Side-chain chemistry at a nanobody interface with a four-helix bundle

This site on a four-helix bundle protein from Bacteroidota poses a mixed chemical problem. Its helices expose hydrophobic side chains alongside lysines, while its loops present polar groups that must trade water for other partners when buried.

Target sequence: MSENSIIGQKSFEFAICIVNFYKKFTAEKKEFIISKQIMRSGTSIGANVREALNGQSKADFIHKLSIAQKECDETIYWLELLKATDYIEDLSSLTYIPEHWNYLKLLEALSSQARRTYNS

Starting nanobody (VHH): QVQLQESGGGLVQPGGSLRLSCAASGSISSIIEMGWYRQTPGNQRELVATIAGGGGTDYADSLKGRFTISRENAENTVYLQMNSLKPEDTAIYYCKYFVLLEDLPLYDYWGQGTQVTVSS

Every structure here, and every gain, loss or tie, is a computational estimate rather than a measurement. Numbering runs sequentially along each chain, with no antibody scheme. Edits are always to the binder and are made on the reference, the best design so far.

At the start, the binder's CDR1 hydrogen-bonds to target Ser5 and the backbones of Ile6 and Lys58. CDR2 lies along the target's Gly55 to Ser57 loop, and CDR3 covers a hydrophobic patch that includes target Ile6, Ile7, Phe61 and Leu110.

The first edit, Leu100Asn, is neutral in the calculation and is not kept. In CDR3, the leucine rests on target Ile7 and Leu110, which the asparagine only grazes. Binder Ser29 gains packing against target Ile6, which may offset the loss.

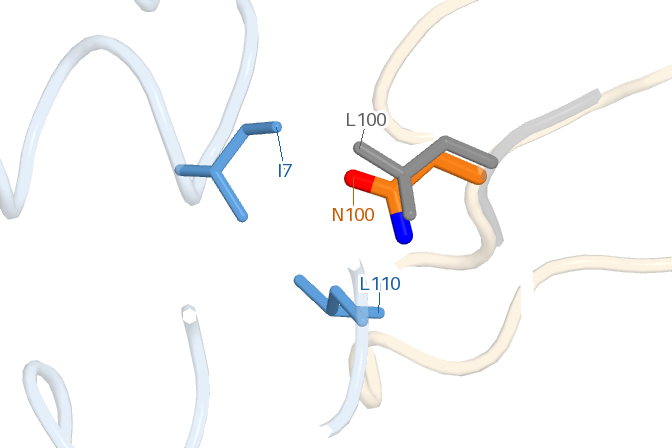
Leu100Asn beside target Ile7 and Leu110, with the old side chain gray, the new one orange and target residues blue. Here and below, any dashes link polar atoms that lie close in one sampled model; only those that persist from model to model count as bonds in the text.

Ser29Thr is disfavored by the calculation. This CDR1 serine hydrogen-bonds to the backbone of target Ile6, whereas threonine just leans on Ser5. The hydroxyl survives, so the added methyl probably makes it harder to aim.

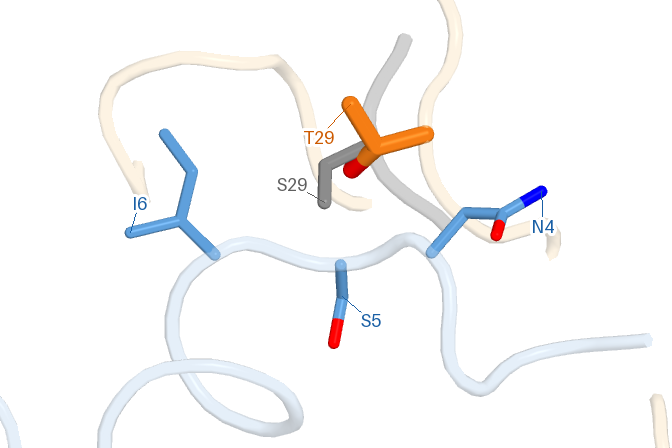
Ser29Thr with target Asn4, Ser5 and Ile6.

Leu104Val with Leu106Asn, both in CDR3, is disfavored. The shorter valine gives up packing on target Ile6 and the target's own Leu106. The asparagine hydrogen-bonds to the backbone of target Leu110 but no longer packs against that residue or Phe61, although binder Leu100 now reaches the ring. Either edit could be responsible.

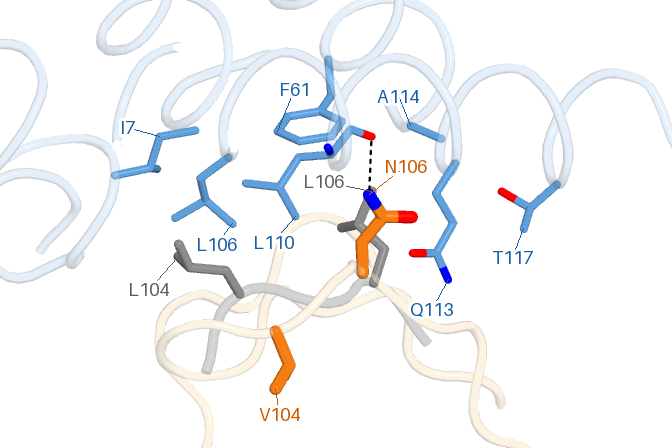
Leu104Val and Leu106Asn among target Ile7, Phe61, Leu106, Leu110 and Ala114.

Next comes Ser29Trp, which the calculation disfavors. Packing on target Ile6 replaces the hydrogen bond, while binder Phe98 loses target Phe61 and binder Leu104 loses target Ile6. The bulky indole seems to unsettle CDR3.

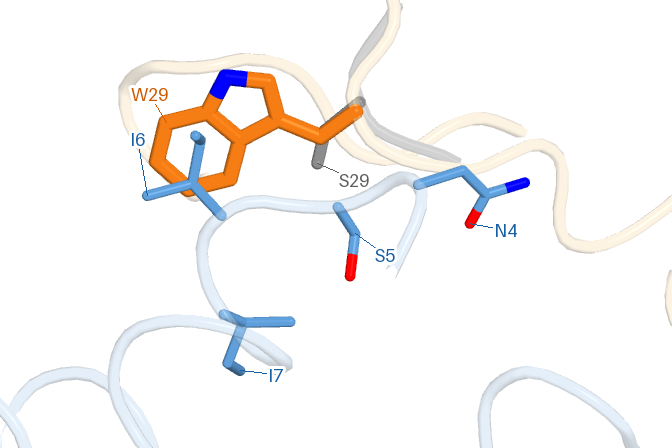
Ser29Trp along target Asn4 to Ile7.

Pro105Arg is favored and becomes the reference. The CDR3 proline only brushes target Leu110 and Gln113, and the arginine only Gln113, so the contacts do not explain the gain. A freer backbone or the added charge might contribute.

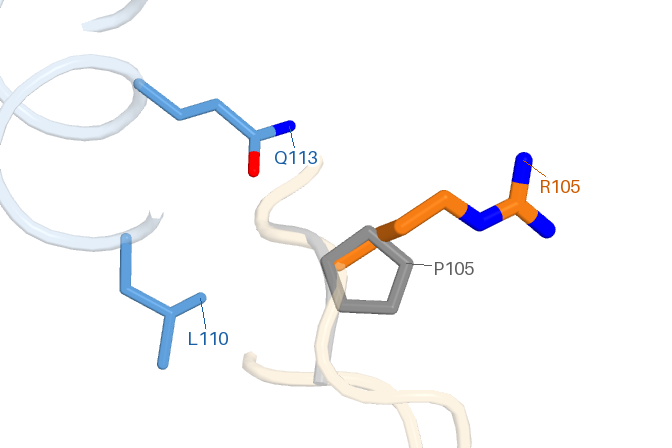
Pro105Arg near target Leu110 and Gln113.

Pairing Ser29Arg with Ser30Thr gives a disfavored design. Arginine lies against target Ser5 without the serine's hydrogen bond or packing to Ile6, and binder Leu100 comes off target Ile7. Binder position 30 stays peripheral, which points toward position 29 without isolating it.

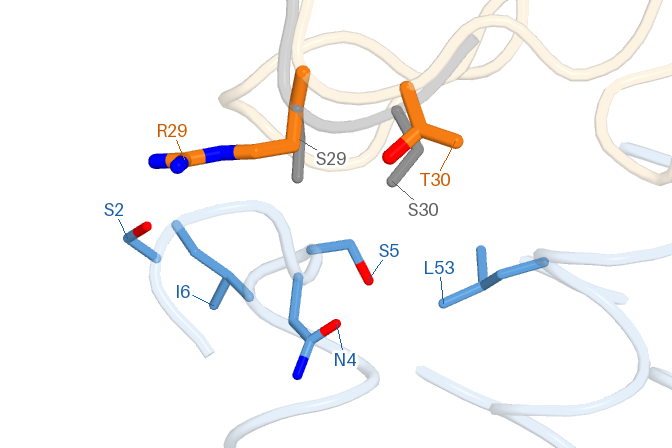
Ser29Arg and Ser30Thr with target Ser5, Ile6 and Leu53.

Leu106Asn, now alone, is disfavored by the calculation. The main-chain hydrogen bond to target Gln113 persists, and asparagine again bonds to the backbone of target Leu110, but packing on Phe61 and Leu110 goes. The extra polar contact apparently cannot repay the lost hydrophobic burial.

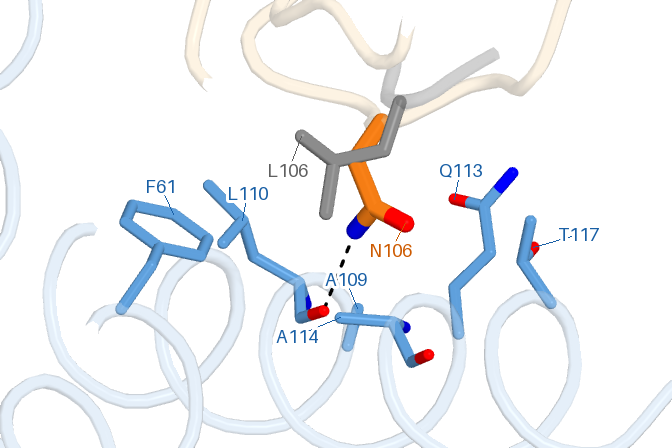
Leu106Asn facing target Phe61, Leu110, Gln113 and Ala114.

In CDR2, Gly53Pro with Gly56Ile is disfavored. Isoleucine packs against target Gln56 where the glycine backbone made a hydrogen bond. Binder Gly54 also loses its bonds to target Gly55 and Gln56, and binder Ala52 leaves target Ser57. Glycine allows backbone angles that these replacements resist, so either may reshape the loop.

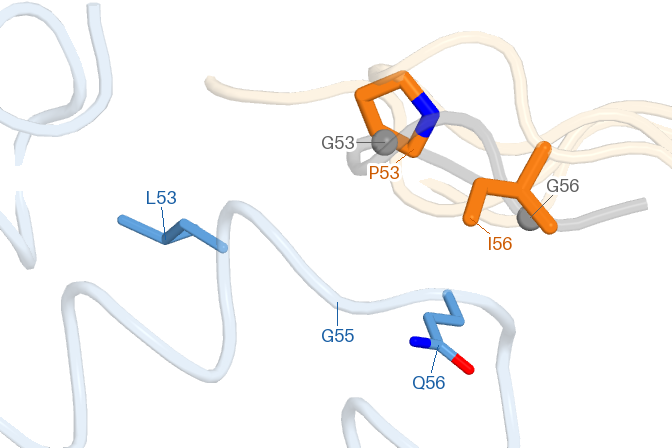
Gly53Pro and Gly56Ile beside target Leu53, Gly55 and Gln56.

The design combining Glu33Leu and Leu106Trp is strongly disfavored. In CDR1, leucine cannot reproduce the glutamate's hydrogen bond to the backbone of target Lys58. The tryptophan reaches target Leu65 but gives up Phe61 and the bond to Gln113. Two anchors change together, so their costs cannot be separated.

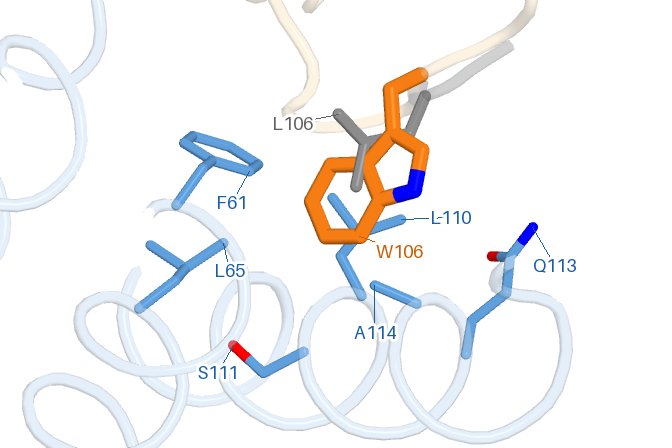
Leu106Trp among target Phe61, Leu65, Leu110 and Ala114.

With Gly53Ser, the calculation sees little change, and the reference stands. Serine adds a hydrogen bond to the backbone of target Leu53, which glycine hardly contacts. That bond may simply replace one to water.

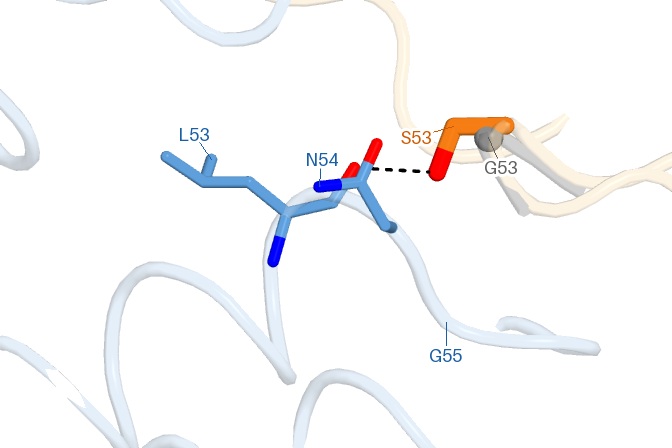
Gly53Ser next to target Leu53, Asn54 and Gly55.

Ile32Pro, in CDR1, is disfavored. Both side chains sit against target Phe61, but neighboring binder Glu33 loses its bond to the backbone of target Lys58. Proline's rigid ring plausibly misplaces that neighbor.

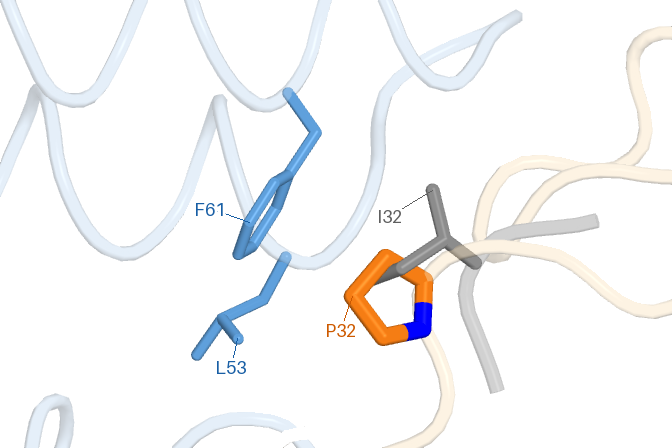
Ile32Pro with target Leu53 and Phe61.

Arg105Pro together with Tyr107Glu is disfavored by the calculation. The restored proline skims target Leu110 and Gln113, and binder position 107 has no consistent target contact with either side chain. Undoing the earlier gain may be enough to explain this, leaving the glutamate's effect unknown.

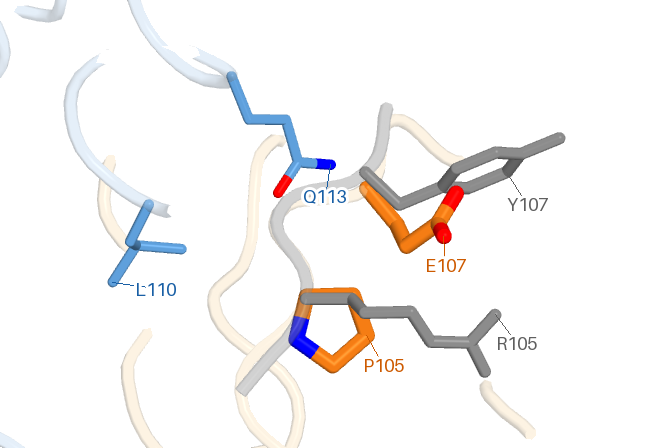
Arg105Pro and Tyr107Glu, shown with target Leu110 and Gln113.

Gly53Asp comes out disfavored. Like glycine, aspartate only grazes target Leu53 to Gly55. Since serine is tolerated here, the cost may lie in bringing a carboxylate near the interface without a partner.

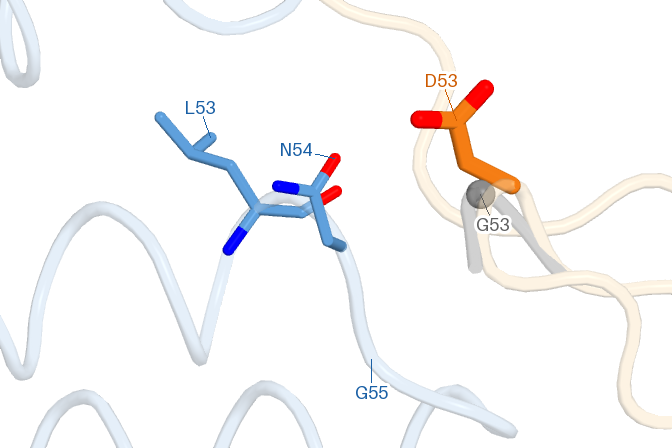
Gly53Asp beside target Leu53, Asn54 and Gly55.

Ser29Asp with Phe98Asp is favored, and both join Arg105 in the new reference. Binder Asp29 keeps the serine's contacts with target Ile6 and adds packing and a hydrogen bond to Ser5. In CDR3, Asp98 gives up target Phe61 but forms a salt bridge with target Lys58, replacing one from binder Asp108. Binder Leu104 also gains target Ile7. Both carboxylates find partners, and Asp98 may ease repulsion between binder Lys96 and target Lys58, but neither edit can be credited alone.

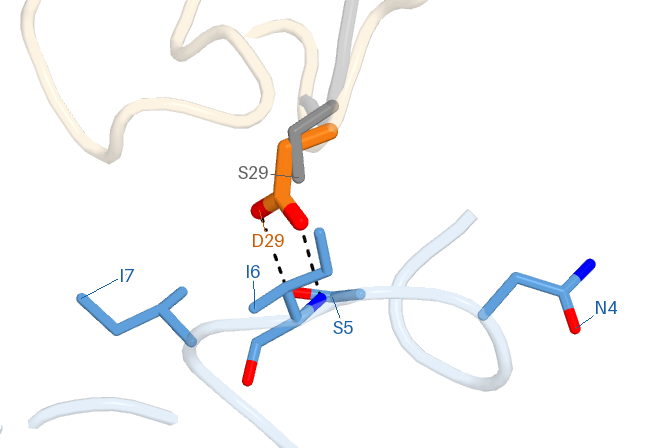
Ser29Asp against target Asn4 to Ile7.

Gly54Tyr is strongly disfavored by the calculation. Tyrosine rests on target Asn54, but the glycine's backbone bonds to target Gly55 and Gln56 vanish, as does the bond from binder Gly56. This close approach of main chains probably depends on glycine's small size and flexibility.

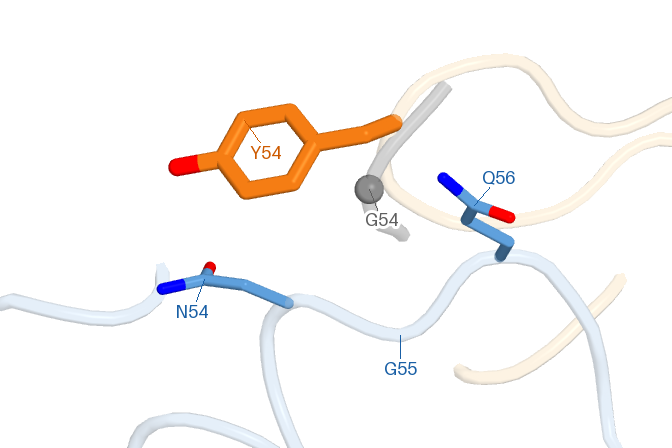
Gly54Tyr with target Asn54, Gly55 and Gln56.

Combining Asp29Phe and Gly53Ser produces a heavily disfavored design. Phenylalanine packs against target Ile6, Ile7 and Leu106 and makes main-chain bonds to the first two, yet loses the aspartate's bond to Ser5. Serine again bonds to the backbone of target Leu53. Its earlier neutrality casts suspicion on the phenylalanine, despite the new packing.

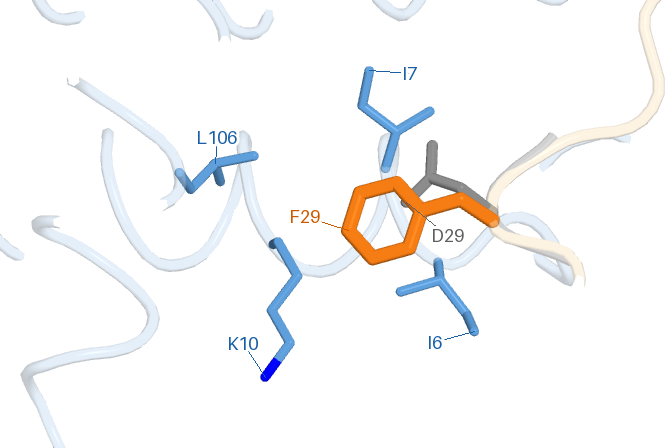
Asp29Phe near target Ile6, Ile7, Lys10 and Leu106, with the old binder overlaid on the new pose.

Leu100Phe with Glu102Gln, in CDR3, is disfavored. The ring keeps target Ile7 and Leu110 and adds Phe61, while glutamine largely loses the glutamate's contact with target Ile6. Binder Leu106 stops packing against target Leu110 and Gln113, perhaps crowded by the ring, though either edit could matter.

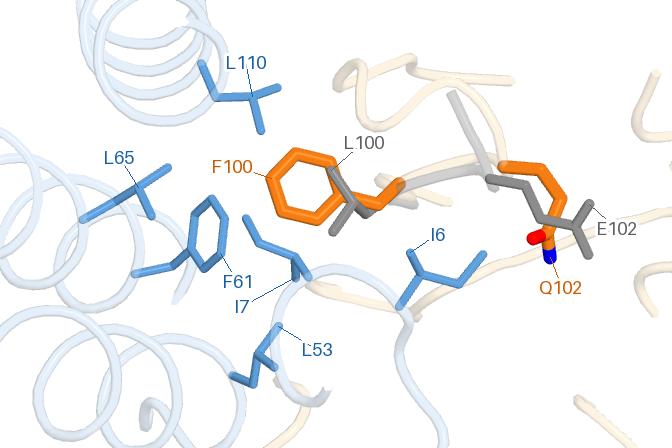
Leu100Phe and Glu102Gln among target Ile6, Ile7, Phe61 and Leu110.

Gly53Ser alone on this reference is neutral and is not carried forward. Serine turns glancing contacts into hydrogen bonds with the backbones of target Leu53 and Gly55, while binder Leu106 loses packing on target Gln113. The tie supports Asp29Phe as the main liability in the earlier pair.

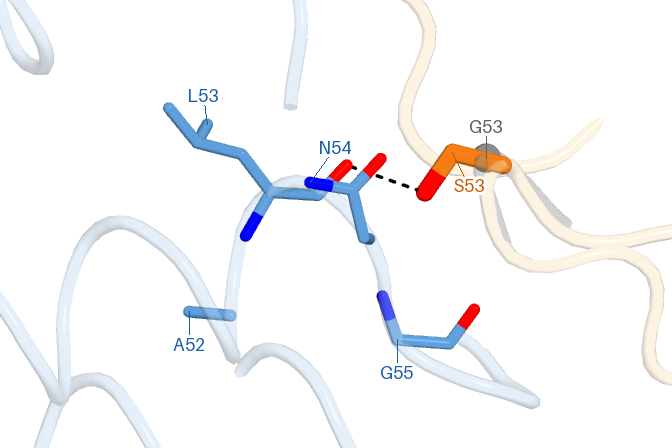
Gly53Ser along target Ala52 to Gly55.

The best design overall carries Ser29Asp, Phe98Asp and Pro105Arg. The calculation strongly favors it over the start and predicts its interface with confidence.

Final sequence: QVQLQESGGGLVQPGGSLRLSCAASGSIDSIIEMGWYRQTPGNQRELVATIAGGGGTDYADSLKGRFTISRENAENTVYLQMNSLKPEDTAIYYCKYDVLLEDLRLYDYWGQGTQVTVSS

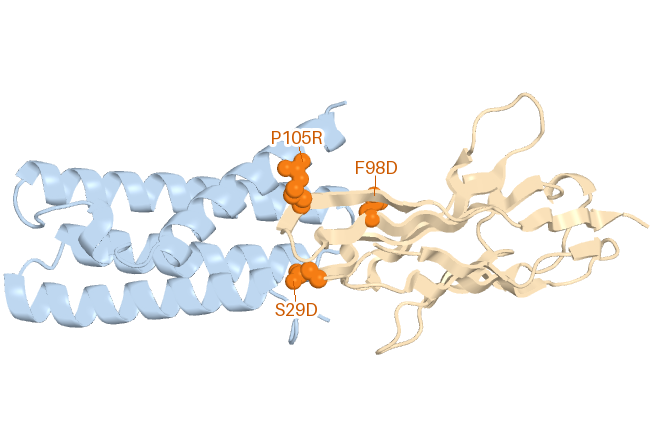
The final complex, with the target pale blue, the binder pale orange and the side chains from Ser29Asp, Phe98Asp and Pro105Arg as orange spheres.

Against this target, the predictions favor aliphatic packing bordered by well-placed polar groups. Binder Leu106 and Ile32 cover target Phe61, and binder Leu104 covers target Ile6 and Ile7, while binder position 100 tolerates asparagine. Aspartates at binder positions 29 and 98 are favored as a pair, one meeting target Ser5 and the Ile6 backbone, the other target Lys58. The binder also does best keeping Glu33 for its hydrogen bond, Gly54 and Gly56 for main-chain contact, and arginine over proline at 105. The predictions argue against bulk at binder positions 29 and 54, proline at 32, an unpartnered acid at 53 and asparagine at 106. New contacts seldom help when they cost an established backbone hydrogen bond.